Single changes in an antibody Fv against a minimal CRISPR polymerase domain-containing protein

The target is a minimal CRISPR polymerase domain-containing protein from the Terrabacteria group, possibly one domain of it.

Target sequence: MKKMYAFFDGDNIGSTIEILLTEGQIEKASNLSKNIQIALTEIEGFLKSKKGIEIIILGGDDILISYSSLEKEEALLEDVKSRFLKRTGNTMSCGVSENLSEAIWNLHLAKLYGKNMIKGIK

Starting Fv, with heavy chain (HC) and light chain (LC) each numbered sequentially: VH: EVQLVESGGGLVQPGGSLRLSCAASGFTFSKSEMHWVRQAPGKGLEWVAYIVPEVNATSYADSVKGRFTISADTSKNTAYLQMNSLRAEDTAVYYCARIDVDPKIDNGLTLDYWGQGTLVTVSS VL: DIQMTQSPSSLSASVGDRVTITCRASQSIYFFLAWYQQKPGKAPKLLIYSASKLQSGVPSRFSGSRSGTDFTLTISSLQPEDFATYYCQQNKKLDHLTFGQGTKVEIK

In silico complex, binder last:
């Protein structure tokens, strides 16, 4: 079976933290950092509840998973984005492909096309 | 058979302008990301700017923002770097390099091909 | 910006020596790291991508490894043509690439 890759990255996380720190809002920057960690923990539990998903990267604001076949693939990937948004107030972009380099490129395209989207789903 | 040929370097006074060209051949230009990387004499590599011709997206190093403009002409397979308000610290060999994003190529989205460079000297 | 700290800045070695160059990222870049070789008067050439994968046409004496944010380029048996400067480079952020400051390998 073809192995699929989905690579997620939080949108504007670095710039959001930089702006908060520049404006002297240290507590808000710390809270965002904590909420990102909480979001990733919740997303990890969600993904582990699904059969056939391997978590390759889970750290910072990045998630890389692989899977061979998923029922309702787009809905599952959008659920990951939704969970991150609810905890952090920031969106995620995602790239998908059977080729890891292309999934990374699709993530890059998602960022270029306006963020908060999944590229590479048929 | 991949070729990247830089041109347009030379001697220019501080405050002057120069336009560099990077003529590309041997690959699908629209399936690439074009970068400029510079190297001051005796120093290391410094990333300068990129363009994604497919969507005309650009980004710049902080050291050149507001002074340099990267562009591309897909009909000529050529990337350009317009350099304005040049300073002595802009003196360097300027390389163009590409990231090939064709899914048939496994290069980890790296600068897998570089031109030979063009020298820009900013001096009184 | 992701900063890449490379060491040593230079080293001298003899033909046949094992050479190790290290690079540290200021934040996690996972496996998104490349190594380049640059000979005097020439453009850089890609050696290693994705931290450990060898570019086509690069001799097998070159290898790359990763431990967290620490990356290593190893030349198992230095050859005369390996006299060069070596750079690491992160490509986790494709819209803002950064390089290490370089390591010059001199043949004794």
């Amino acid at each position: 079976m073809k192995k699929m890759y989905a690579f997620f990255d939080g949108d504007n996380i670095g710039s959001t933290i930089e702006i908060l720190l520049t404006e002297g809002q240290i507590e808000k920057a710390s809270n965002l950092s904590k909420n990102i960690q909480i979001a990733l923990t919740e997303i990890e539990g969600f993904l582990k509840s699904k059969k056939g998903i391997e978590i390759i990267i889970l750290g910072g604001d990045d998630i890389l998973i692989s899977y061979s076949s998923l029922e309702k693939e787009e809905a599952l990937l959008e659920d990951v984005k939704s969970r991150f948004l609810k905890r952090t107030g920031n969106t995620m972009s995602c790239g998908v492909s059977e080729n890891l380099s292309e999934a990374i490129w699709n993530l890059h395209l998602a960022k270029l096309y306006g963020k908060n989207m999944i590229k590479g789903i048929k | 058979e991949v070729q990247l040929v830089e041109s347009g370097g030379g001697l220019v006074q501080p405050g002057g302008s120069l336009r560099l060209s990077c003529a590309a051949s041997g690959f699908t230009f629209s399936k690439s990301e074009m970068h400029w990387v510079r190297q001051a004499p005796g120093k290391g590599l410094e990333w300068v700017a990129y363009i994604v011709p497919e969507v005309n997206a650009t980004s710049y190093a902080d050291s050149v923002k507001g002074r340099f403009t990267i562009s591309a002409d897909t009909s000529k397979n050529t990337a350009y770097l317009q350099m304005n308000s040049l300073r002595a610290e802009d003196t360097a060999v300027y390389y163009c390099a590409r990231i090939d994003v064709d899914p048939k190529i496994d290069n980890g989205l790296t600068l897998d091909y570089w031109g030979q460079g063009t020298l820009v000297t900013v001096s009184s | 910006d992701i900063q890449m700290t490379q060491s040593p800045s230079s080293l001298s070695a003899s033909v046949g020596d094992r050479v190790t160059i290290t690079c540290r990222a200021s934040q996690s870049i996972y496996f998104f790291l490349a190594w380049y070789q640059q000979k005097p008067g020439k453009a850089p050439k890609l050696l290693i991508y994705s931290a450990s994968k060898l570019q086509s046409g690069v001799p097998s004496r070159f290898s790359g490894s990763r431990s967290g944010t620490d990356f290593t380029l190893t030349i198992s048996s230095l050859q005369p043509e390996d006299f060069a400067t070596y750079y690491c480079q992160q490509n986790k952020k494709l819209d803002h690439l950064t390089f290490g400051q370089g390591t010059k390998v001199e043949i004794k």

All structures and effects described here are model predictions, untested by experiment.

The first variant carries HC L109V in CDR-H3, where the leucine rests against I104 and W105 of a target helix. Versus the starting design, it is predicted to bind better. The valine keeps both contacts and adds the target's S101, while HC Y50 loses touch with the target's H108. A shorter, branched side chain may let the loop settle closer to the helix. This variant becomes the incumbent, the design on which further changes are made.

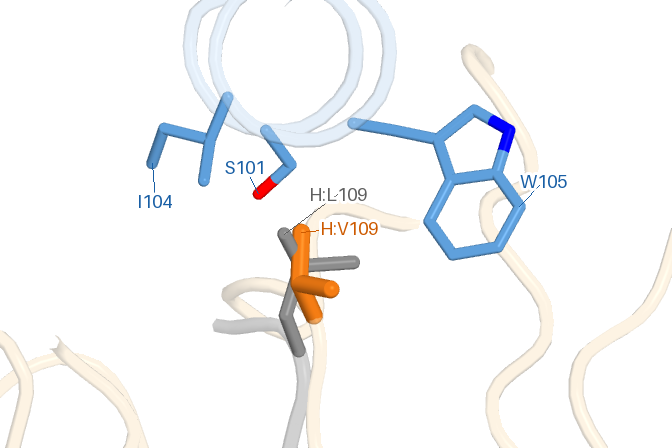
HC L109V beside target residues S101, I104 and W105, with the old side chain gray, the new one orange and the target's residues blue. Dashes in these pictures mark polar contacts in a single prediction; the text goes by what most predictions agree on, which may be fewer bonds.

LC Y30V alters a CDR-L1 tyrosine that lies against the target's I57 and D62 and hydrogen bonds to both D62 and the backbone of G59. The valine form performs far worse than the incumbent in the prediction. No reliable binding arrangement emerges. Valine has neither the ring's reach nor its hydroxyl, so it probably cannot replace this combination of packing and polar bonding.

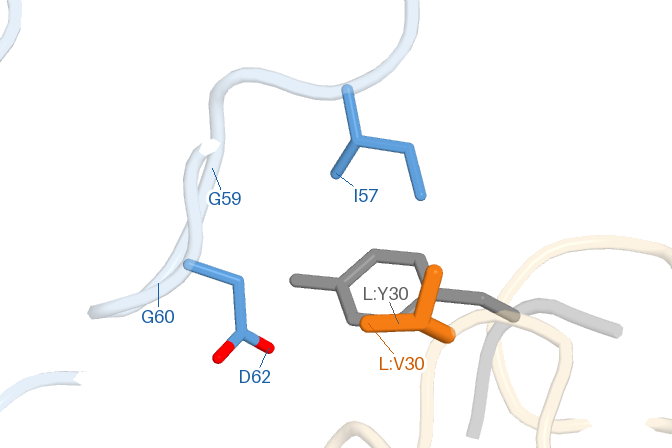
LC Y30V with target residues I57, G59, G60 and D62.

HC P103S replaces a CDR-H3 proline whose backbone hydrogen bonds to N99 in a target loop. Introducing it leaves the predicted affinity about the same. The serine only grazes the target's N99 and E102, which suggests that neither the proline ring nor that bond is essential. The incumbent keeps its proline.

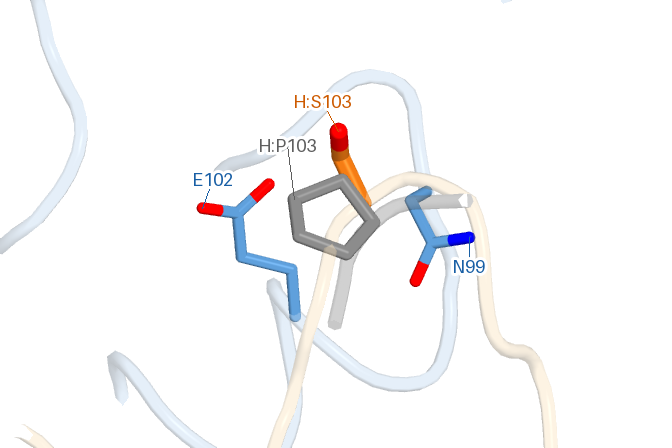
HC P103S with target residues N99 and E102.

LC L94Y changes the CDR-L3 leucine that sits against the target's H108. It appears strongly detrimental to predicted binding. The model cannot place this variant on the target with confidence. The site may be fitted to leucine's size and shape, leaving no room for a long, rigid ring. Leucine stays.

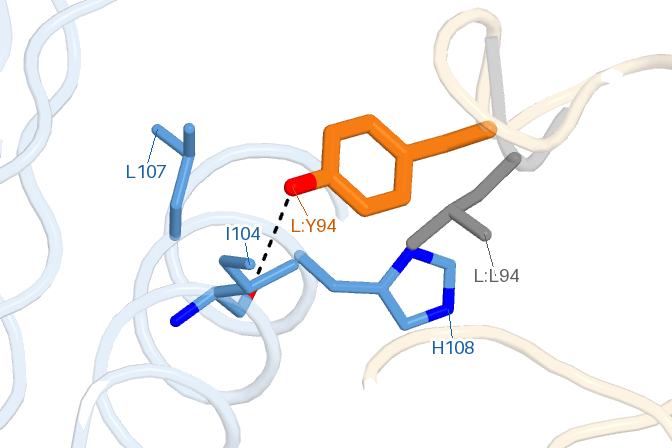
LC L94Y with target residues I104, L107 and H108.

LC K93D reverses the charge of the neighboring CDR-L3 residue, a lysine with no lasting contact with the target. Given this change, the model expects improved binding. The aspartate makes no lasting contact either, so direct interactions do not explain the gain, though an effect on loop shape or local charge is possible. LC D93 joins HC V109 in the incumbent.

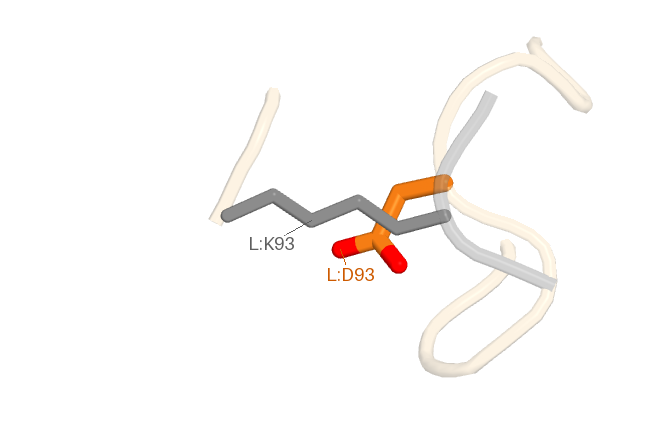
LC K93D, with no target residue near enough to be shown.

HC V52I enlarges a CDR-H2 valine that touches the target's W105 and L112. Versus the incumbent, this variant is predicted to bind far worse. It has no dependable modelled position on the target. Isoleucine adds just one carbon and is similarly hydrophobic, so the likely problem is a tight space that valine already fills. The change is dropped.

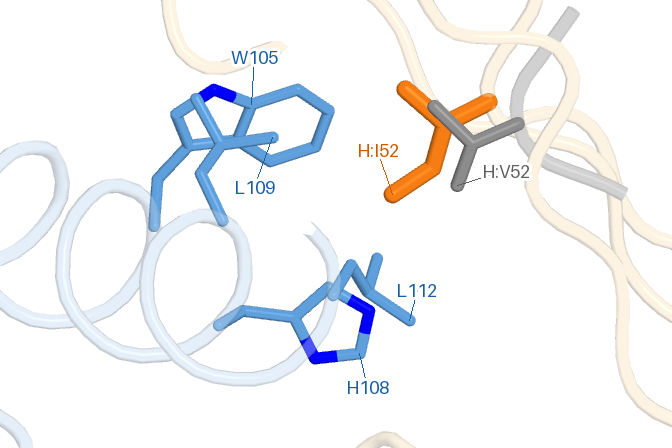
HC V52I with target residues W105, H108, L109 and L112.

HC D100P replaces a CDR-H3 aspartate that has no persistent contact with the target. The proline form is computed to perform worse than the incumbent. Proline also stays out of contact, so the interface offers no direct explanation. Its restricted backbone may disturb the loop that presents HC V101 to the target's W105. Aspartate is retained.

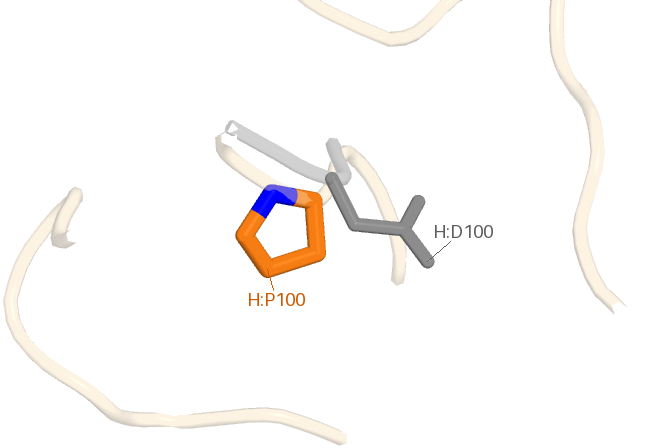
HC D100P, with no target residue near enough to be shown.

HC V55I lengthens a CDR-H2 valine that meets L112 and Y113 on the target helix. Introducing it increases the predicted affinity. Isoleucine keeps the same partners, although HC V52 loses its contact with the target's W105. The extra carbon probably covers this hydrophobic patch a little more fully. The same substitution can thus have opposite effects at nearby positions in one loop. HC I55 is carried forward.

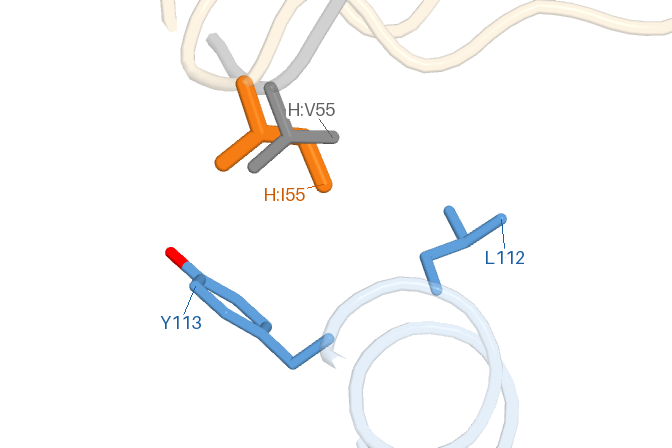
HC V55I with target residues L112 and Y113.

LC F31L changes a CDR-L1 phenylalanine that contacts the target's strand residues I57 and L64 and its helix residue L100. In the model it appears highly detrimental to binding. The leucine holds no stable contact with the target. Hydrophobic character alone seems insufficient, and the broad ring is probably needed to span these side chains. Phenylalanine stays.

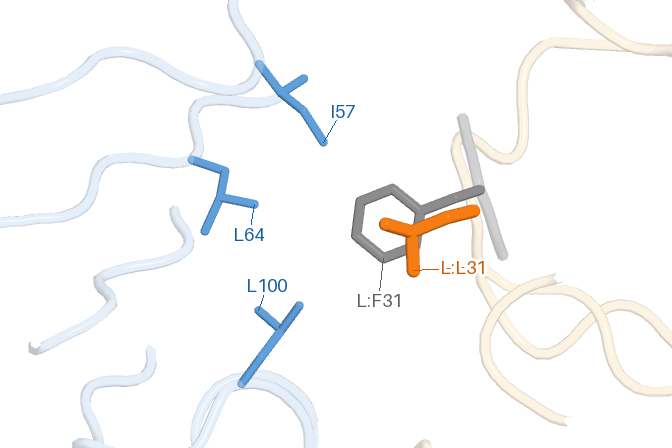
LC F31L with target residues I57, L64 and L100.

HC S30K puts a positive charge in CDR-H1, in place of a serine that does not consistently touch the target. Given this change, the model expects essentially unaltered binding. The lysine finds no regular partner either, as would be expected if the position faces solvent. The incumbent is unchanged.

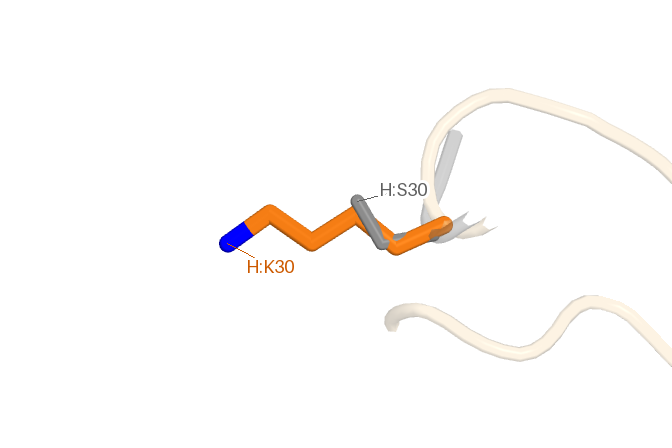
HC S30K, with no target residue near enough to be shown.

HC D106T replaces a CDR-H3 aspartate that hydrogen bonds to the target's S101. Versus the incumbent, it is predicted to bind much worse. Threonine still touches S101, but the hydrogen bond is gone. S101 lies near the start of a helix, where a negatively charged acceptor is often well suited, and a short, neutral side chain is probably a poor substitute. Aspartate remains.

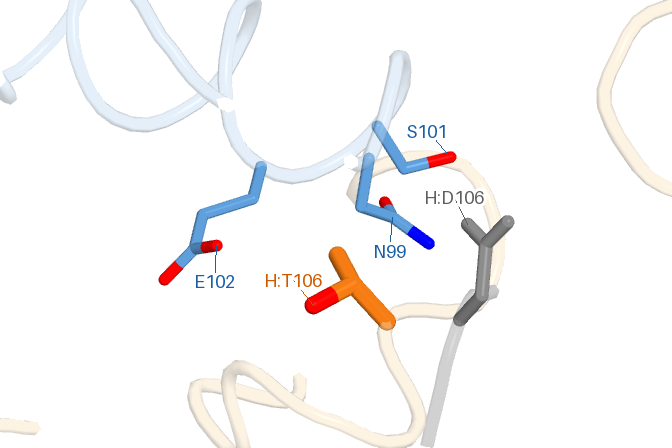
HC D106T with target residues N99, S101 and E102, the old binder overlaid on the new pose.

HC I55W places a tryptophan where the isoleucine contacts the target's L112 and Y113. This form performs far below the incumbent in the prediction. The model finds no convincing way to dock it. Taken with the valine result, this suggests that the patch has room for one more carbon but not for a bulky double ring. Isoleucine is kept.

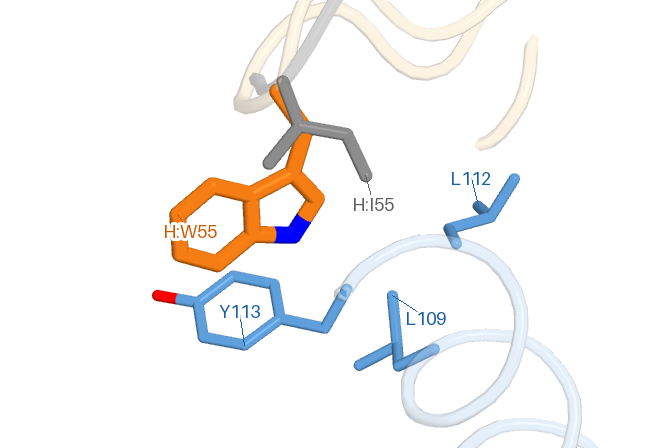
HC I55W with target residues L109, L112 and Y113.

HC E33A shortens a CDR-H1 glutamate that lies against the target's W105 and hydrogen bonds to its H108. Introducing it leaves the predicted affinity roughly unchanged. Alanine still touches W105 but cannot make the bond, and HC V52 regains its contact with W105. The bond may contribute little, since burying a carboxylate has a cost, or the restored packing may offset its loss. The incumbent retains glutamate.

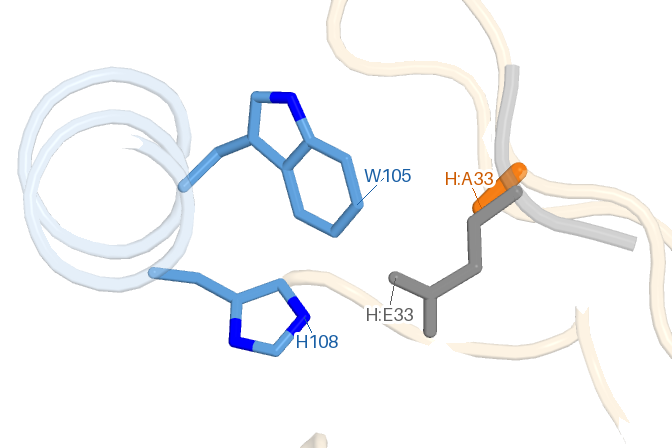
HC E33A with target residues W105 and H108.

LC Y30G removes the side chain of the tyrosine that engages the target's I57, G59 and D62. It appears severely detrimental to modelled binding. As with valine, no trustworthy complex is obtained. Both replacements lack the ring and the hydroxyl, which points to tyrosine as an anchor without showing which feature matters more. Tyrosine stays.

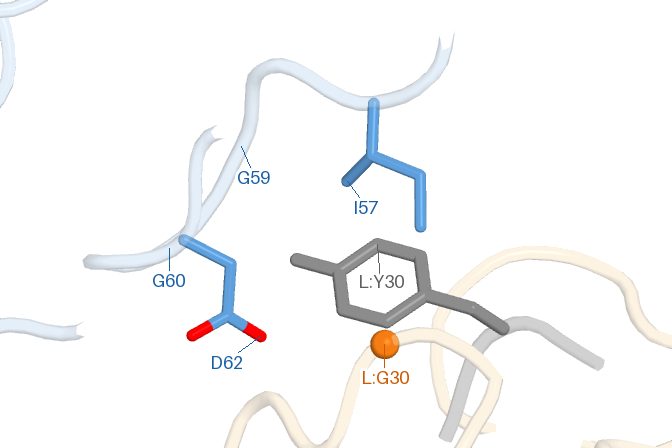
LC Y30G with target residues I57, G59, G60 and D62.

LC L94T puts a small polar residue in place of the leucine beside the target's H108. Given this change, the model expects greatly diminished binding. Yet threonine both touches H108 and hydrogen bonds to it, and HC V52 again meets the target's W105, so the contacts alone do not explain the loss. Since tyrosine also fares badly here, leucine's particular nonpolar shape probably matters more than an added hydrogen bond. The change is not adopted.

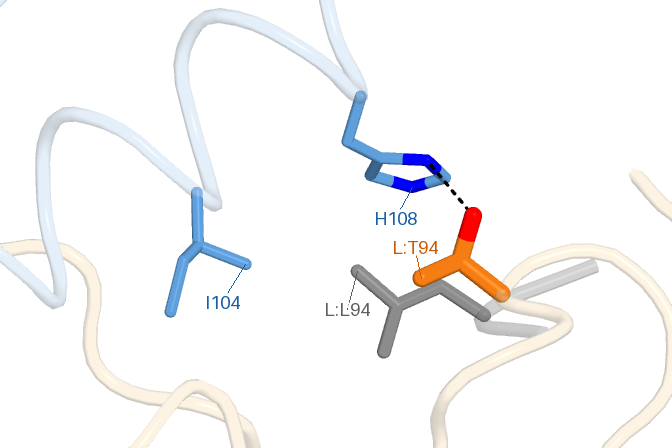
LC L94T with target residues I104 and H108.

The best design overall combines HC L109V, HC V55I and LC K93D. It is predicted to bind far better than the starting Fv, and its modelled interface is of moderate confidence.

Final design: VH: EVQLVESGGGLVQPGGSLRLSCAASGFTFSKSEMHWVRQAPGKGLEWVAYIVPEINATSYADSVKGRFTISADTSKNTAYLQMNSLRAEDTAVYYCARIDVDPKIDNGVTLDYWGQGTLVTVSS VL: DIQMTQSPSSLSASVGDRVTITCRASQSIYFFLAWYQQKPGKAPKLLIYSASKLQSGVPSRFSGSRSGTDFTLTISSLQPEDFATYYCQQNKDLDHLTFGQGTKVEIK

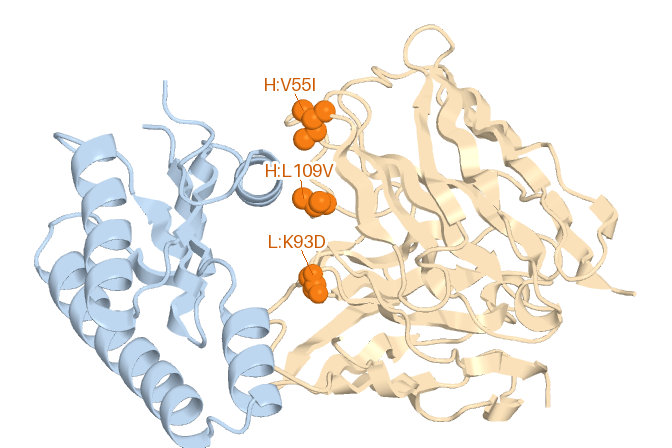
The final complex, with the target pale blue, the binder pale orange and the side chains that differ from the start as orange spheres.

Along the target's helical face, the predictions favor closely sized aliphatic side chains: valine at HC 109 against S101, I104 and W105, leucine at LC 94 against H108, and isoleucine at HC 55 against L112 and Y113, with HC 52 left as valine. On the adjoining strands they favor aromatic rings, with tyrosine at LC 30 for I57, G59 and D62, and phenylalanine at LC 31 for I57, L64 and L100. They also favor aspartate at HC 106 as a hydrogen bond partner for the target's S101 and, for reasons that remain unclear, aspartate over lysine at LC 93.

Other modelled contacts are never varied, so their importance is unknown. These include LC F32 with the target's F7 and I104, HC V101 with its W105, and the salt bridge from LC K92 to its D62. HC 30, 33 and 103 each tolerate the one replacement tried. The predictions argue against shrinking the aromatics at LC 30 and 31, adding bulk at HC 52, placing large rings at HC 55 or LC 94, putting proline at HC 100, and using threonine at HC 106 or LC 94.